# A seminar on a nanobody against a LuxR-family regulator

The target is a transcriptional regulator of the LuxR family from Spirosoma.

Target sequence: MMQLPARLPVDGQYMTPRESEIVWLYAQGLSATQIAERLNVSSKTINRHCENIRARFGLRGYHALLQFALKIRPELEKWVNSPIKMGKLAY

Starting nanobody, numbered straight along the chain: QVQLQESGGGLVQPGGSLRLSCAASGFTSIIYGMRWYRQAPGEEREFVAFIRIGDGSTNYADSVKGRFTISRDNGKNTLYLQMNSLKPEDTAVYFCVARTFADGDSWGQGTQVTVSS

In silico complex, binder last:
């Protein structure tokens, strides 16, 4: 069974799985409200994650976050589409 | 946790067709990748088909290419496998697999497909 890395390395920092989800959904064109609905959390929770991402990566404003999301989208797509590794399981 | 339910398996004669479905449910995050695997008795699970999220392209094991078609439902987390020109060698339990950032790869319970005269 393939497991996700606990954190995705980006520009010498790491993203959590929830941060990767949020960045992925921004890259798909969803608003913070739409992301909150999709992930079944409050918009305030999404905004807090976005503030943490922006602070960690030195991003200022919504447009910088969107540009960041588009920049890392290929790496996220690579993981999403990667093969399932079967070598850890007896079947 | 993502929960997966396969359906559509059964007994069919060689040359027949079946359509498998996999419905995903649960309270977990968005499902980003879905695939079909199968396992014949006494064998390891083997890849059958997958559909890429980005460009929607598909990939198939050589043994099923041209006979099986993977597809997804718009607006639903449902995966399909159309199986045509079935052969006895296609007899297996068929599993769908869903990928999320939070849970990694989650497997369904499987649906039996038996191709026999």
């Amino acid at each position: 069974m393939m497991q996700l890395p606990a954190r995705l390395p980006v520009d010498g920092q790491y993203m959590t799985p929830r941060e990767s989800e949020i960045v992925w959904l921004y890259a798909q064109g969803l608003s913070a409200t739409q992301i909150a609905e999709r992930l079944n959390v409050s918009s305030k929770t999404i905004n807090r994650h976005c503030e943490n991402i922006r602070a960690r990566f030195g991003l200022r404003g919504y447009h910088a976050l969107l540009q960041f999301a588009l920049k890392i989208r290929p790496e996220l797509e690579k993981w999403v589409n990667s093969p399932i590794k079967m070598g850890k399981l007896a079947y | 946790q993502v929960q997966l339910q396969e359906s559509g398996g059964g007994l069919v004669q060689p040359g027949g067709s079946l359509r498998l479905s996999c419905a995903a449910s649960g309270f977990t995050s968005i499902i980003y990748g879905m695939r079909w695997y199968r396992q014949a008795p006494g064998e390891e699970r083997e890849f059958v088909a997958f559909i890429r999220i980005g460009d929607g392209s598909t990939n198939y094991a050589d043994s099923v290419k041209g006979r099986f078609t993977i597809s997804r439902d718009n607006g639903k987390n449902t995966l399909y496998l159309q199986m045509n020109s079935l052969k006895p060698e296609d007899t297996a339990v068929y599993f769908c697999v869903a990928r999320t950032f939070a849970d990694g790869d989650s497997w369904g319970q499987g649906t039996q497909v038996t191709v026999s005269s």

Every structure and every outcome in this talk was computed by a prediction model, and none has been tested at the bench.

## The third and second loops

The first mutant was R99F + A102I + D105N, all in CDR3. In the parent, which was the starting design, the binder's Arg99 packed on the target's Trp79 and Val80. Its side chain also hydrogen-bonded to the backbone of the target's Trp79, Val80 and Ser82, and to the Ser82 side chain. Ala102 grazed the target's Pro17 and Glu21, and Asp105 packed on the target's Ile84. With R99F + A102I + D105N in place, predicted binding deteriorated sharply relative to the parent. The model gave no trustworthy placement, so the new contacts could not be read. Losing arginine's hydrogen bonds may have mattered, but three edits moved together and none could be blamed alone. The parent stayed.

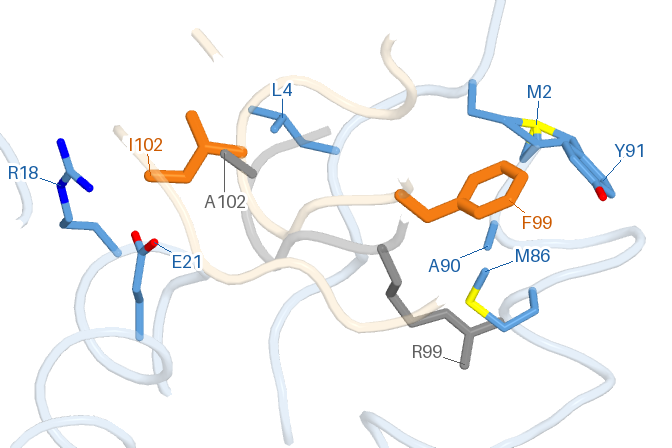
The R99F and A102I edits, with old side chains in gray, new ones in orange, and the target's Met2, Leu4, Arg18, Glu21, Met86, Ala90 and Tyr91 in blue. Each close-up shows one of several predicted models, with close polar atoms joined by dashes; a bond that most other predictions lack is treated as absent in the text.

Next came R52K, in CDR2. The parent's Arg52 only brushed the target's Asn81. Per the model, R52K probably left recognition of the target intact. Lys52 made the same light touch on Asn81, while the binder's Tyr32 now also packed on the target's Glu21. Arginine and lysine are both long and positively charged, which may be why so little changed. The parent was kept.

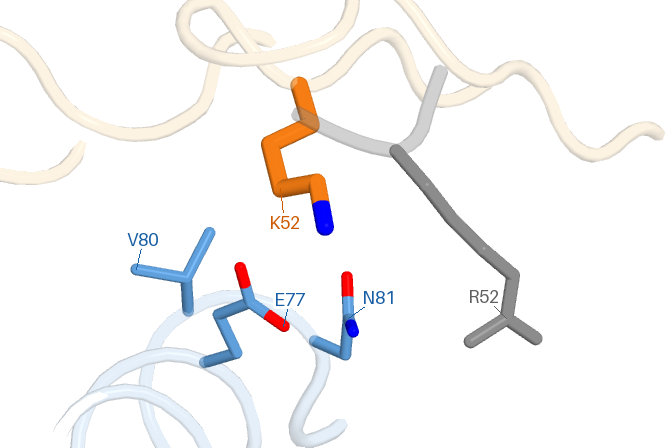
The R52K edit beside the target's Glu77, Val80 and Asn81.

Then T100S, back in CDR3. The parent's Thr100 lay right next to Arg99 in sequence, and had only marginal contact with the target's Trp79. In terms of predicted binding, T100S was neither a gain nor a loss relative to the parent. Ser100 lightly touched the target's Leu4 instead. Serine is smaller but keeps the hydroxyl group, so this was a mild change at a spot with little contact to lose. The parent did not change.

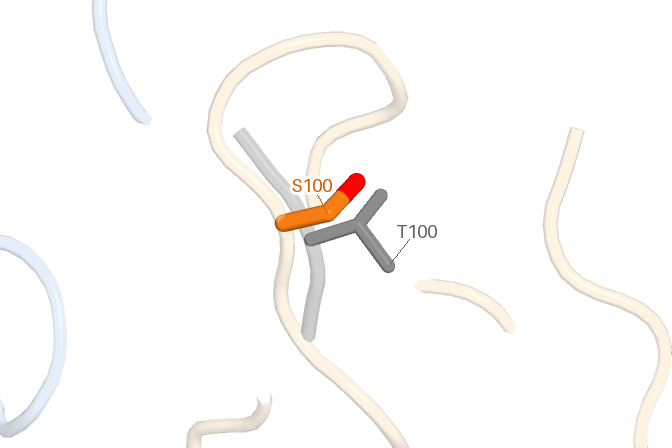
The T100S edit, with no target residue close enough to be drawn.

The next mutant carried R99F by itself. The question was what a flat, uncharged aromatic ring would do where the parent's Arg99 had both packed on the target's Trp79 and Val80 and hydrogen-bonded around Ser82. The binder carrying R99F was predicted to underperform the parent by a wide margin. Again the model could not place the complex reliably. Phenylalanine can pack, but its side chain cannot hydrogen-bond as arginine's does, and that is the likeliest reason. The starting design remained the parent.

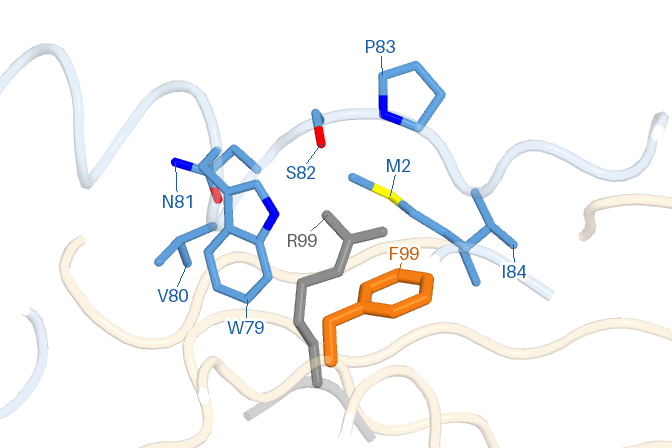
The R99F variant laid onto the earlier design's pose, with the target's Met2, Trp79, Val80, Asn81, Ser82, Pro83 and Ile84.

R52W + R99E + G104D followed. In the parent, Arg52 skimmed the target's Asn81, Arg99 held its bonds to the Trp79–Ser82 stretch, and Gly104 had no lasting contact with the target. Provided R52W + R99E + G104D was present, the binder's hold on the target was predicted to loosen greatly. No dependable pose emerged. Glutamate reverses the charge at position 99, a plausible cause given the R99F result, though the tryptophan and the aspartate could not be judged separately. The parent stood.

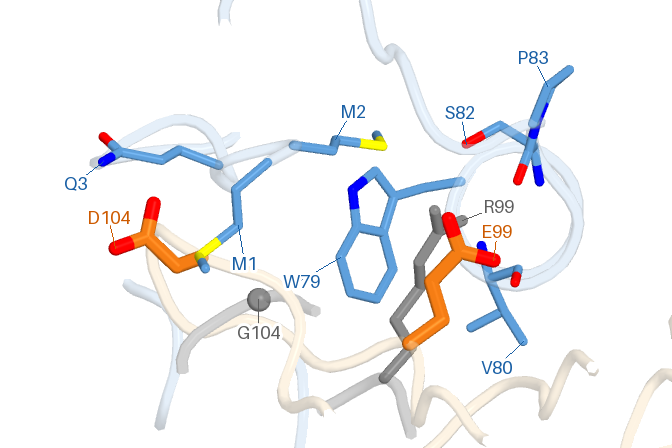
The R99E and G104D edits, laid onto the earlier design's pose, with the target's Met1, Met2, Gln3, Trp79, Val80, Ser82 and Pro83.

## The first and second loops beside the helices

I30Q moved us to CDR1. The parent's Ile30 packed on the target's Leu25 and Arg38, both on helices. Against the parent, the I30Q variant tied on predicted affinity. The pose shifted: Gln30 packed on the target's Leu39, and the neighboring Ser29 gave up its hydrogen bond to the target's Glu21 for bonds to Arg38, one from its own backbone and one from its side chain to Arg38's backbone. Tyr32 also came to pack on Glu21. The exchanged contacts may have balanced out. I30Q was not carried forward.

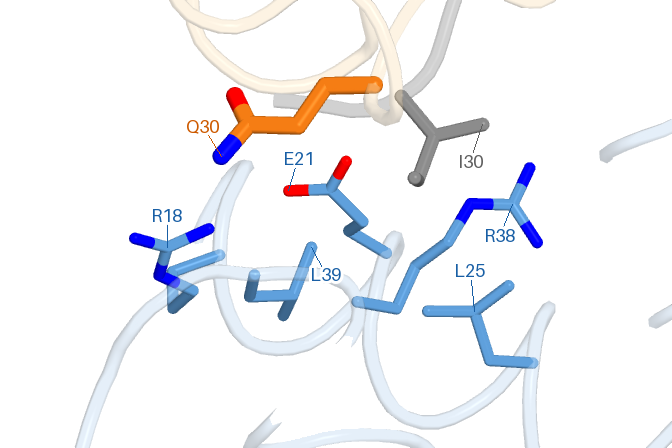
The I30Q edit near the target's Arg18, Glu21, Leu25, Arg38 and Leu39.

In CDR2, the next edit was G54L. The parent's Gly54, with no side chain to offer, had no steady contact with the target. Entry for G54L: relative to the parent, predicted binding persisted unchanged. Leu54 did reach the target, packing on Trp24 and Gln28, and Tyr32 packed on Glu21. So new greasy contact appeared without a predicted gain, and the contacts themselves did not say why. The parent stayed as it was.

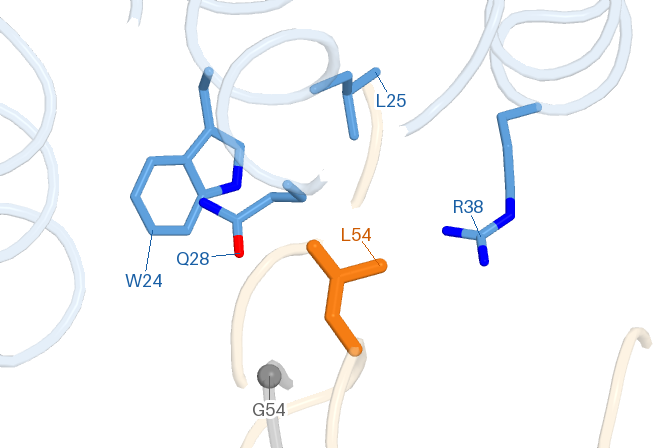
The G54L edit, the old binder laid onto the new pose, with the target's Trp24, Leu25, Gln28 and Arg38.

## The third loop, with the second at its side

Position 99 came up again, this time as R99W. The parent's arginine still packed on the target's Trp79 and Val80 and hydrogen-bonded along to Ser82; tryptophan would bring a larger aromatic surface. Per the model, R99W probably impaired recognition of the target, and severely. There was no reliable pose to inspect. Extra ring surface apparently did not make up for the lost arginine, which fits a need for its hydrogen bonds. The parent was unchanged.

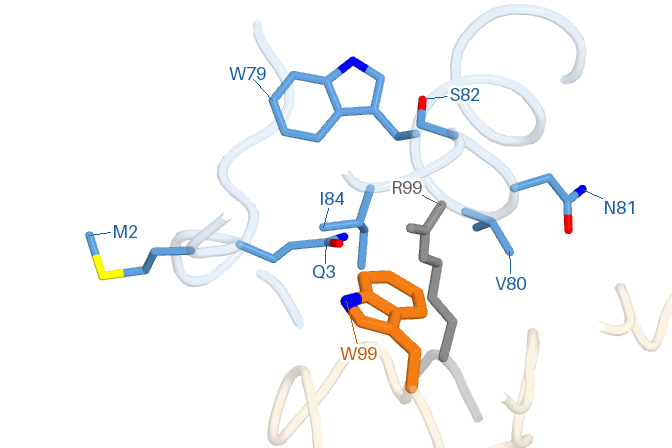
The R99W edit near the target's Met2, Gln3, Trp79, Val80, Asn81, Ser82 and Ile84.

R52K + A102I + D103E was a gentler mixture. In the parent, Arg52 lightly met the target's Asn81, Ala102 sat at the fringe of Pro17 and Glu21, and Asp103 had no steady target contact. In terms of predicted binding, R52K + A102I + D103E was neither a gain nor a loss relative to the parent. Lys52 packed more firmly on Asn81, Ile102 packed on the target's Pro17 and Arg18, and Glu103 still touched nothing steadily. The added packing brought no visible benefit, for reasons the contacts left open. None of these edits was carried forward.

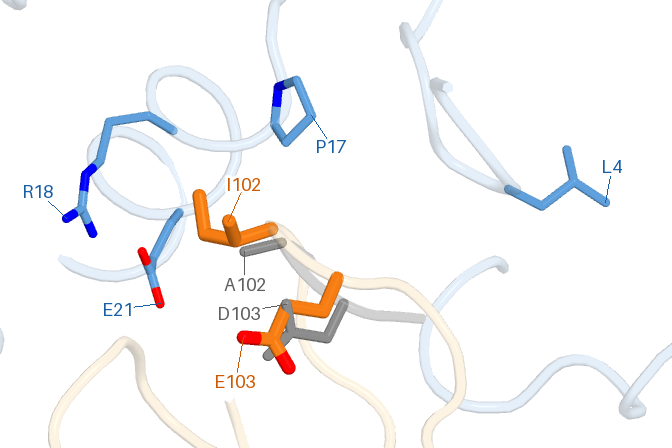
The A102I and D103E edits near the target's Leu4, Pro17, Arg18 and Glu21.

Now R99K, which keeps the positive charge. Would charge alone stand in for the parent's Arg99, with its packing on the target's Trp79 and Val80 and its bonds around Ser82? The binder carrying R99K was predicted to underperform the parent by far. Once more the modeled placement was too uncertain to read. Lysine's amine offers fewer hydrogen bonds than arginine's guanidinium group, so charge alone was probably not enough. The parent held its place.

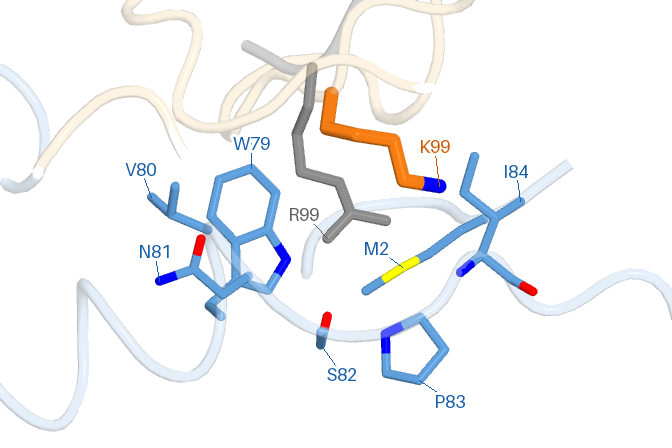
The R99K variant laid onto the earlier design's pose, with the target's Met2, Trp79, Val80, Asn81, Ser82, Pro83 and Ile84.

R52K + D103E + D105N came next. The parent's Arg52 had its slight contact with the target's Asn81, Asp103 had none that lasted, and Asp105 packed on the target's Ile84. Provided R52K + D103E + D105N was present, the binder's hold on the target was predicted to stay the same. Lys52 packed on Asn81, Glu103 remained without steady contact, and Asn105 kept the packing on Ile84. Asparagine is close to aspartate in size and still polar, which may explain the tolerance. The starting design was still the parent.

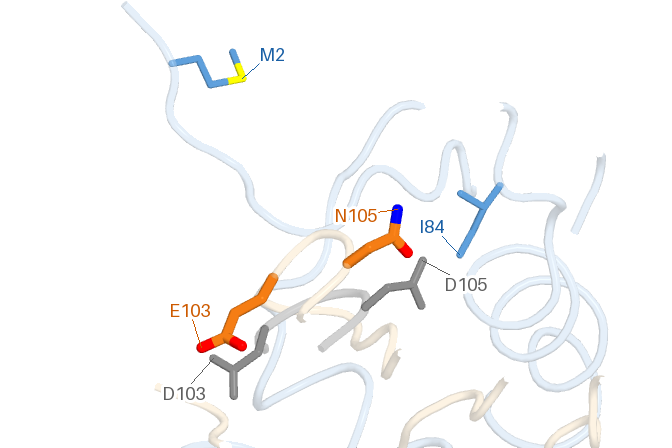
The D105N and D103E edits near the target's Met2 and Ile84.

## All three loops together

I30Q + I53F + F101I touched every loop. The parent's Ile30 packed on the target's Leu25 and Arg38. Ile53 packed on the target's Val80 and hydrogen-bonded to Asn81 through its own backbone. Phe101 filled a broad patch formed by the target's Ser20, Glu21, Trp24, Leu76 and Trp79. Against the parent, the I30Q + I53F + F101I variant lost on predicted affinity. No pose was clear enough to compare. I30Q alone had been neutral, so suspicion fell on the other two or on the combination, but nothing here separated them. The parent remained.

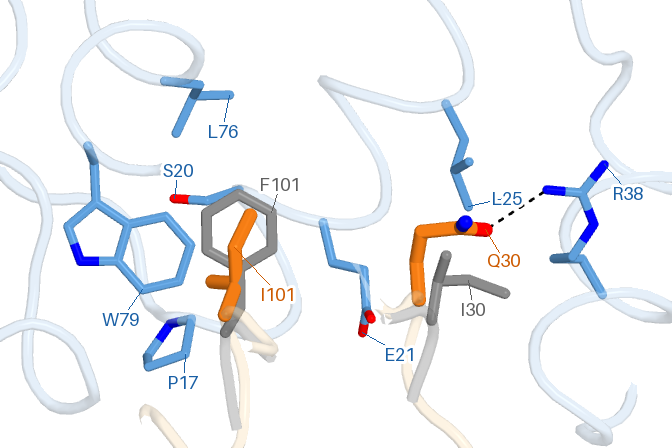
The F101I and I30Q edits near the target's Pro17, Ser20, Glu21, Leu25, Arg38, Leu76 and Trp79.

Then I53D + R99L + D105A. The parent's Ile53 leaned on the target's Val80 and bonded to Asn81, Arg99 served the Trp79–Ser82 stretch, and Asp105 packed on Ile84. Entry for I53D + R99L + D105A: relative to the parent, predicted binding deteriorated. The pose was again unreliable. Leucine cannot supply arginine's side-chain hydrogen bonds, so R99L was a likely contributor, with the shares of the other edits unknown. The parent did not move.

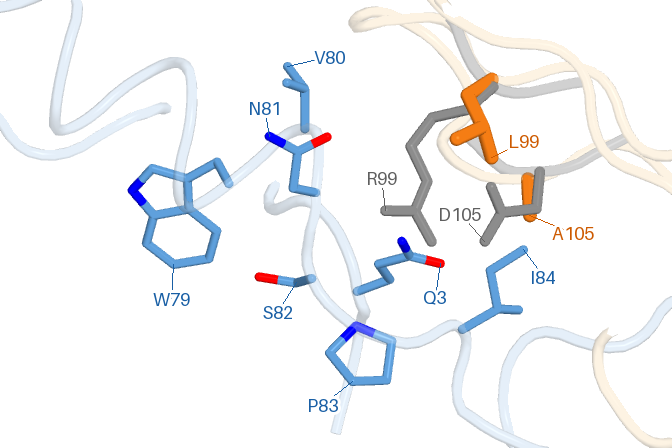
The R99L and D105A edits near the target's Gln3, Trp79, Val80, Asn81, Ser82, Pro83 and Ile84.

I53G stripped position 53 of its side chain. The parent's Ile53 had packed on the target's Val80, with a backbone hydrogen bond to Asn81. Per the model, I53G probably left recognition of the target intact. Gly53 kept no steady contact with the target, so the contacts of Ile53 were probably contributing little. The parent carried on.

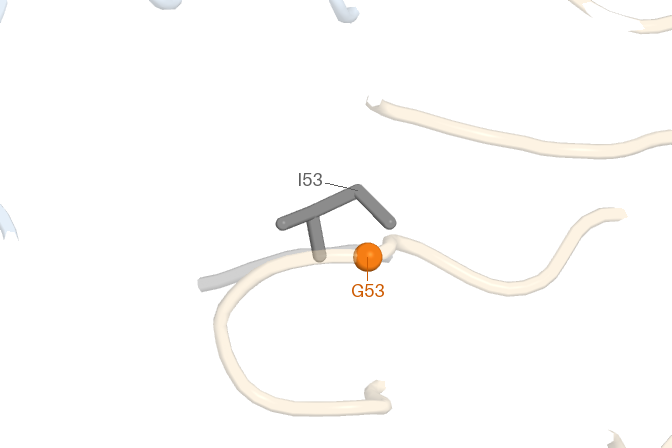
The I53G edit, the old binder laid onto the new pose, with no target residue close enough to be drawn.

Y32L + R52H + F101I again spanned the loops. The parent's Tyr32 packed on the target's Trp24 and Val80, Arg52 barely met Asn81, and Phe101 covered Ser20, Glu21, Trp24, Leu76 and Trp79. In terms of predicted binding, Y32L + R52H + F101I was a large improvement over the parent. Leu32 packed on the target's Trp24, Trp79 and Val80. His52 packed on Trp24 and hydrogen-bonded to Glu77. Ile101 packed on Pro17, Ser20 and Glu21, giving up the aromatic and leucine contacts, while Phe50 gained packing on Val80. The new leucine and histidine contacts were plausible sources of the gain, but the trio was not separated. All three edits were carried forward, and this mutant became the parent.

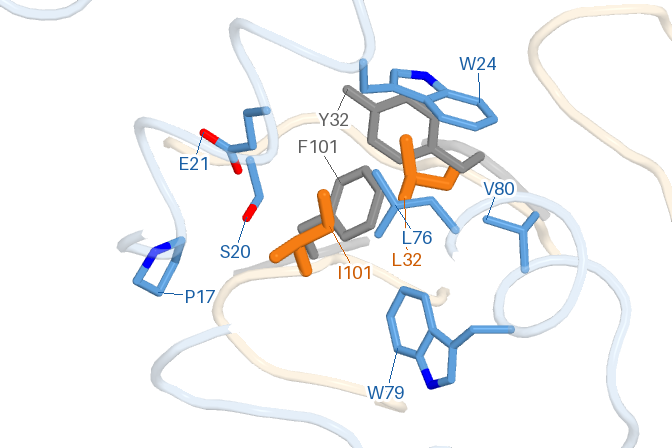
The F101I and Y32L edits near the target's Pro17, Ser20, Glu21, Trp24, Leu76, Trp79 and Val80.

## The third loop from base to tip

On that new parent came D105I. Asp105 packed on the target's Ile84, as it had from the start. The binder carrying D105I was predicted to underperform the parent. Ile105 still packed on Ile84, but the pose shifted: the binder's Ile31 now packed on the target's Glu21, Trp24 and Val80, while Leu32 lost Trp24 and Val80, and Tyr37 lost Ile84. Swapping a charged side chain for a greasy one probably suited this spot poorly. The edit was dropped.

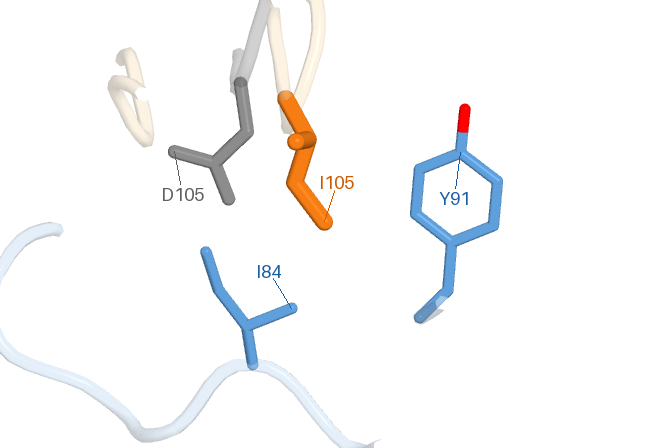
The D105I edit near the target's Ile84 and Tyr91.

I101F put phenylalanine back at position 101, with Leu32 and His52 still present. The parent's Ile101 packed on the target's Pro17, Ser20 and Glu21. Provided I101F was present, the binder's hold on the target was predicted to tighten. Phe101 kept those contacts and added Leu8, Trp24, Leu76 and Trp79. Ile30 gained a backbone hydrogen bond to Glu21, and Phe50 lost its packing on Val80. A larger aromatic side chain probably suited this mostly greasy patch better. I101F was carried forward, making a new parent.

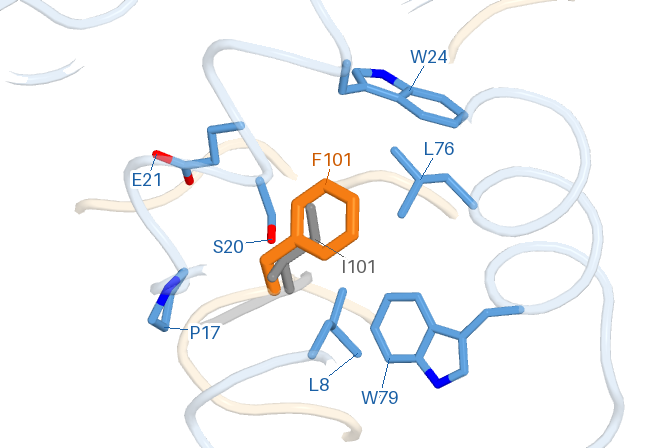
The I101F edit near the target's Leu8, Pro17, Ser20, Glu21, Trp24, Leu76 and Trp79.

T100V was made on that parent, where Thr100 just reached the target's Trp79. Against the parent, the T100V variant lost on predicted affinity. Val100 had the same faint touch on Trp79, and Arg99 even gained packing on Val80, so the contacts did not explain the drop. Valine lacks the hydroxyl that threonine and serine share, which may be a clue. The parent was retained.

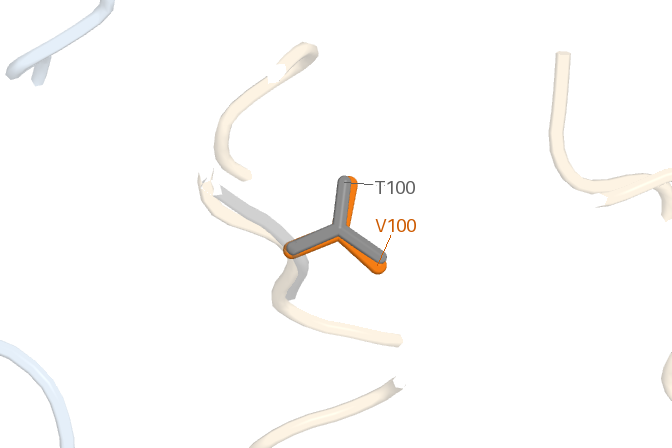
The T100V edit, with no target residue close enough to be drawn.

## The finished interface

The best design was therefore the one with phenylalanine restored at position 101. It differed from the start only by Y32L + R52H, and was predicted to bind far better, with moderate confidence in its modeled interface.

Final nanobody: QVQLQESGGGLVQPGGSLRLSCAASGFTSIILGMRWYRQAPGEEREFVAFIHIGDGSTNYADSVKGRFTISRDNGKNTLYLQMNSLKPEDTAVYFCVARTFADGDSWGQGTQVTVSS

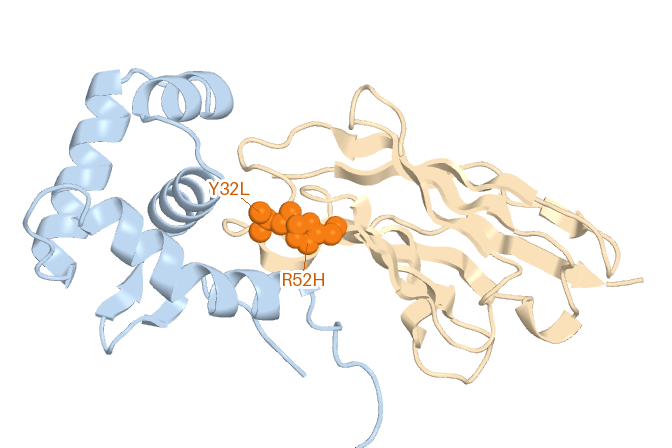
The whole final complex, with the target in pale blue, the binder in pale orange, and the side chains that differ from the start as orange spheres.

## What this target wants from a binder

The predictions most clearly favored arginine at binder position 99. Phenylalanine, tryptophan and lysine each failed there alone, and glutamate and leucine appeared only in mutants that also did worse. The spot seems to want arginine's full set of hydrogen bonds to the target's Trp79–Ser82 stretch, beyond simple charge or bulk.

Position 101 favored a large aromatic side chain. In the improved background, phenylalanine beat isoleucine in a clean comparison, spreading over the target's Leu8, Pro17, Trp24, Leu76 and Trp79.

Leucine at 32 and histidine at 52 are worth keeping as a pair. They met the target's Trp24, with histidine also bonding to Glu77, but were never tested apart, so their separate worth is unknown. Lysine at 52 changed nothing noticeable.

At 105, the predictions favored staying polar: aspartate served well, asparagine was tolerated in company, and isoleucine did worse. At 100, threonine is the safer choice; serine was tolerated in the starting design, while valine hurt in the later one.

Positions 30 and 53 looked forgiving, since glutamine and glycine there, each alone, cost nothing apparent. Leucine at 54, and isoleucine at 102 in a mixed mutant, added packing without a predicted gain, a reminder that more contact is not always better. Arg35, Tyr37 and Trp107 also line the interface, around the target's Ile84, but were never varied, so keeping them is caution, not a tested lesson.

Above all, the predictions advise against giving up Arg99, shrinking Phe101, or placing a greasy side chain at 100 or 105.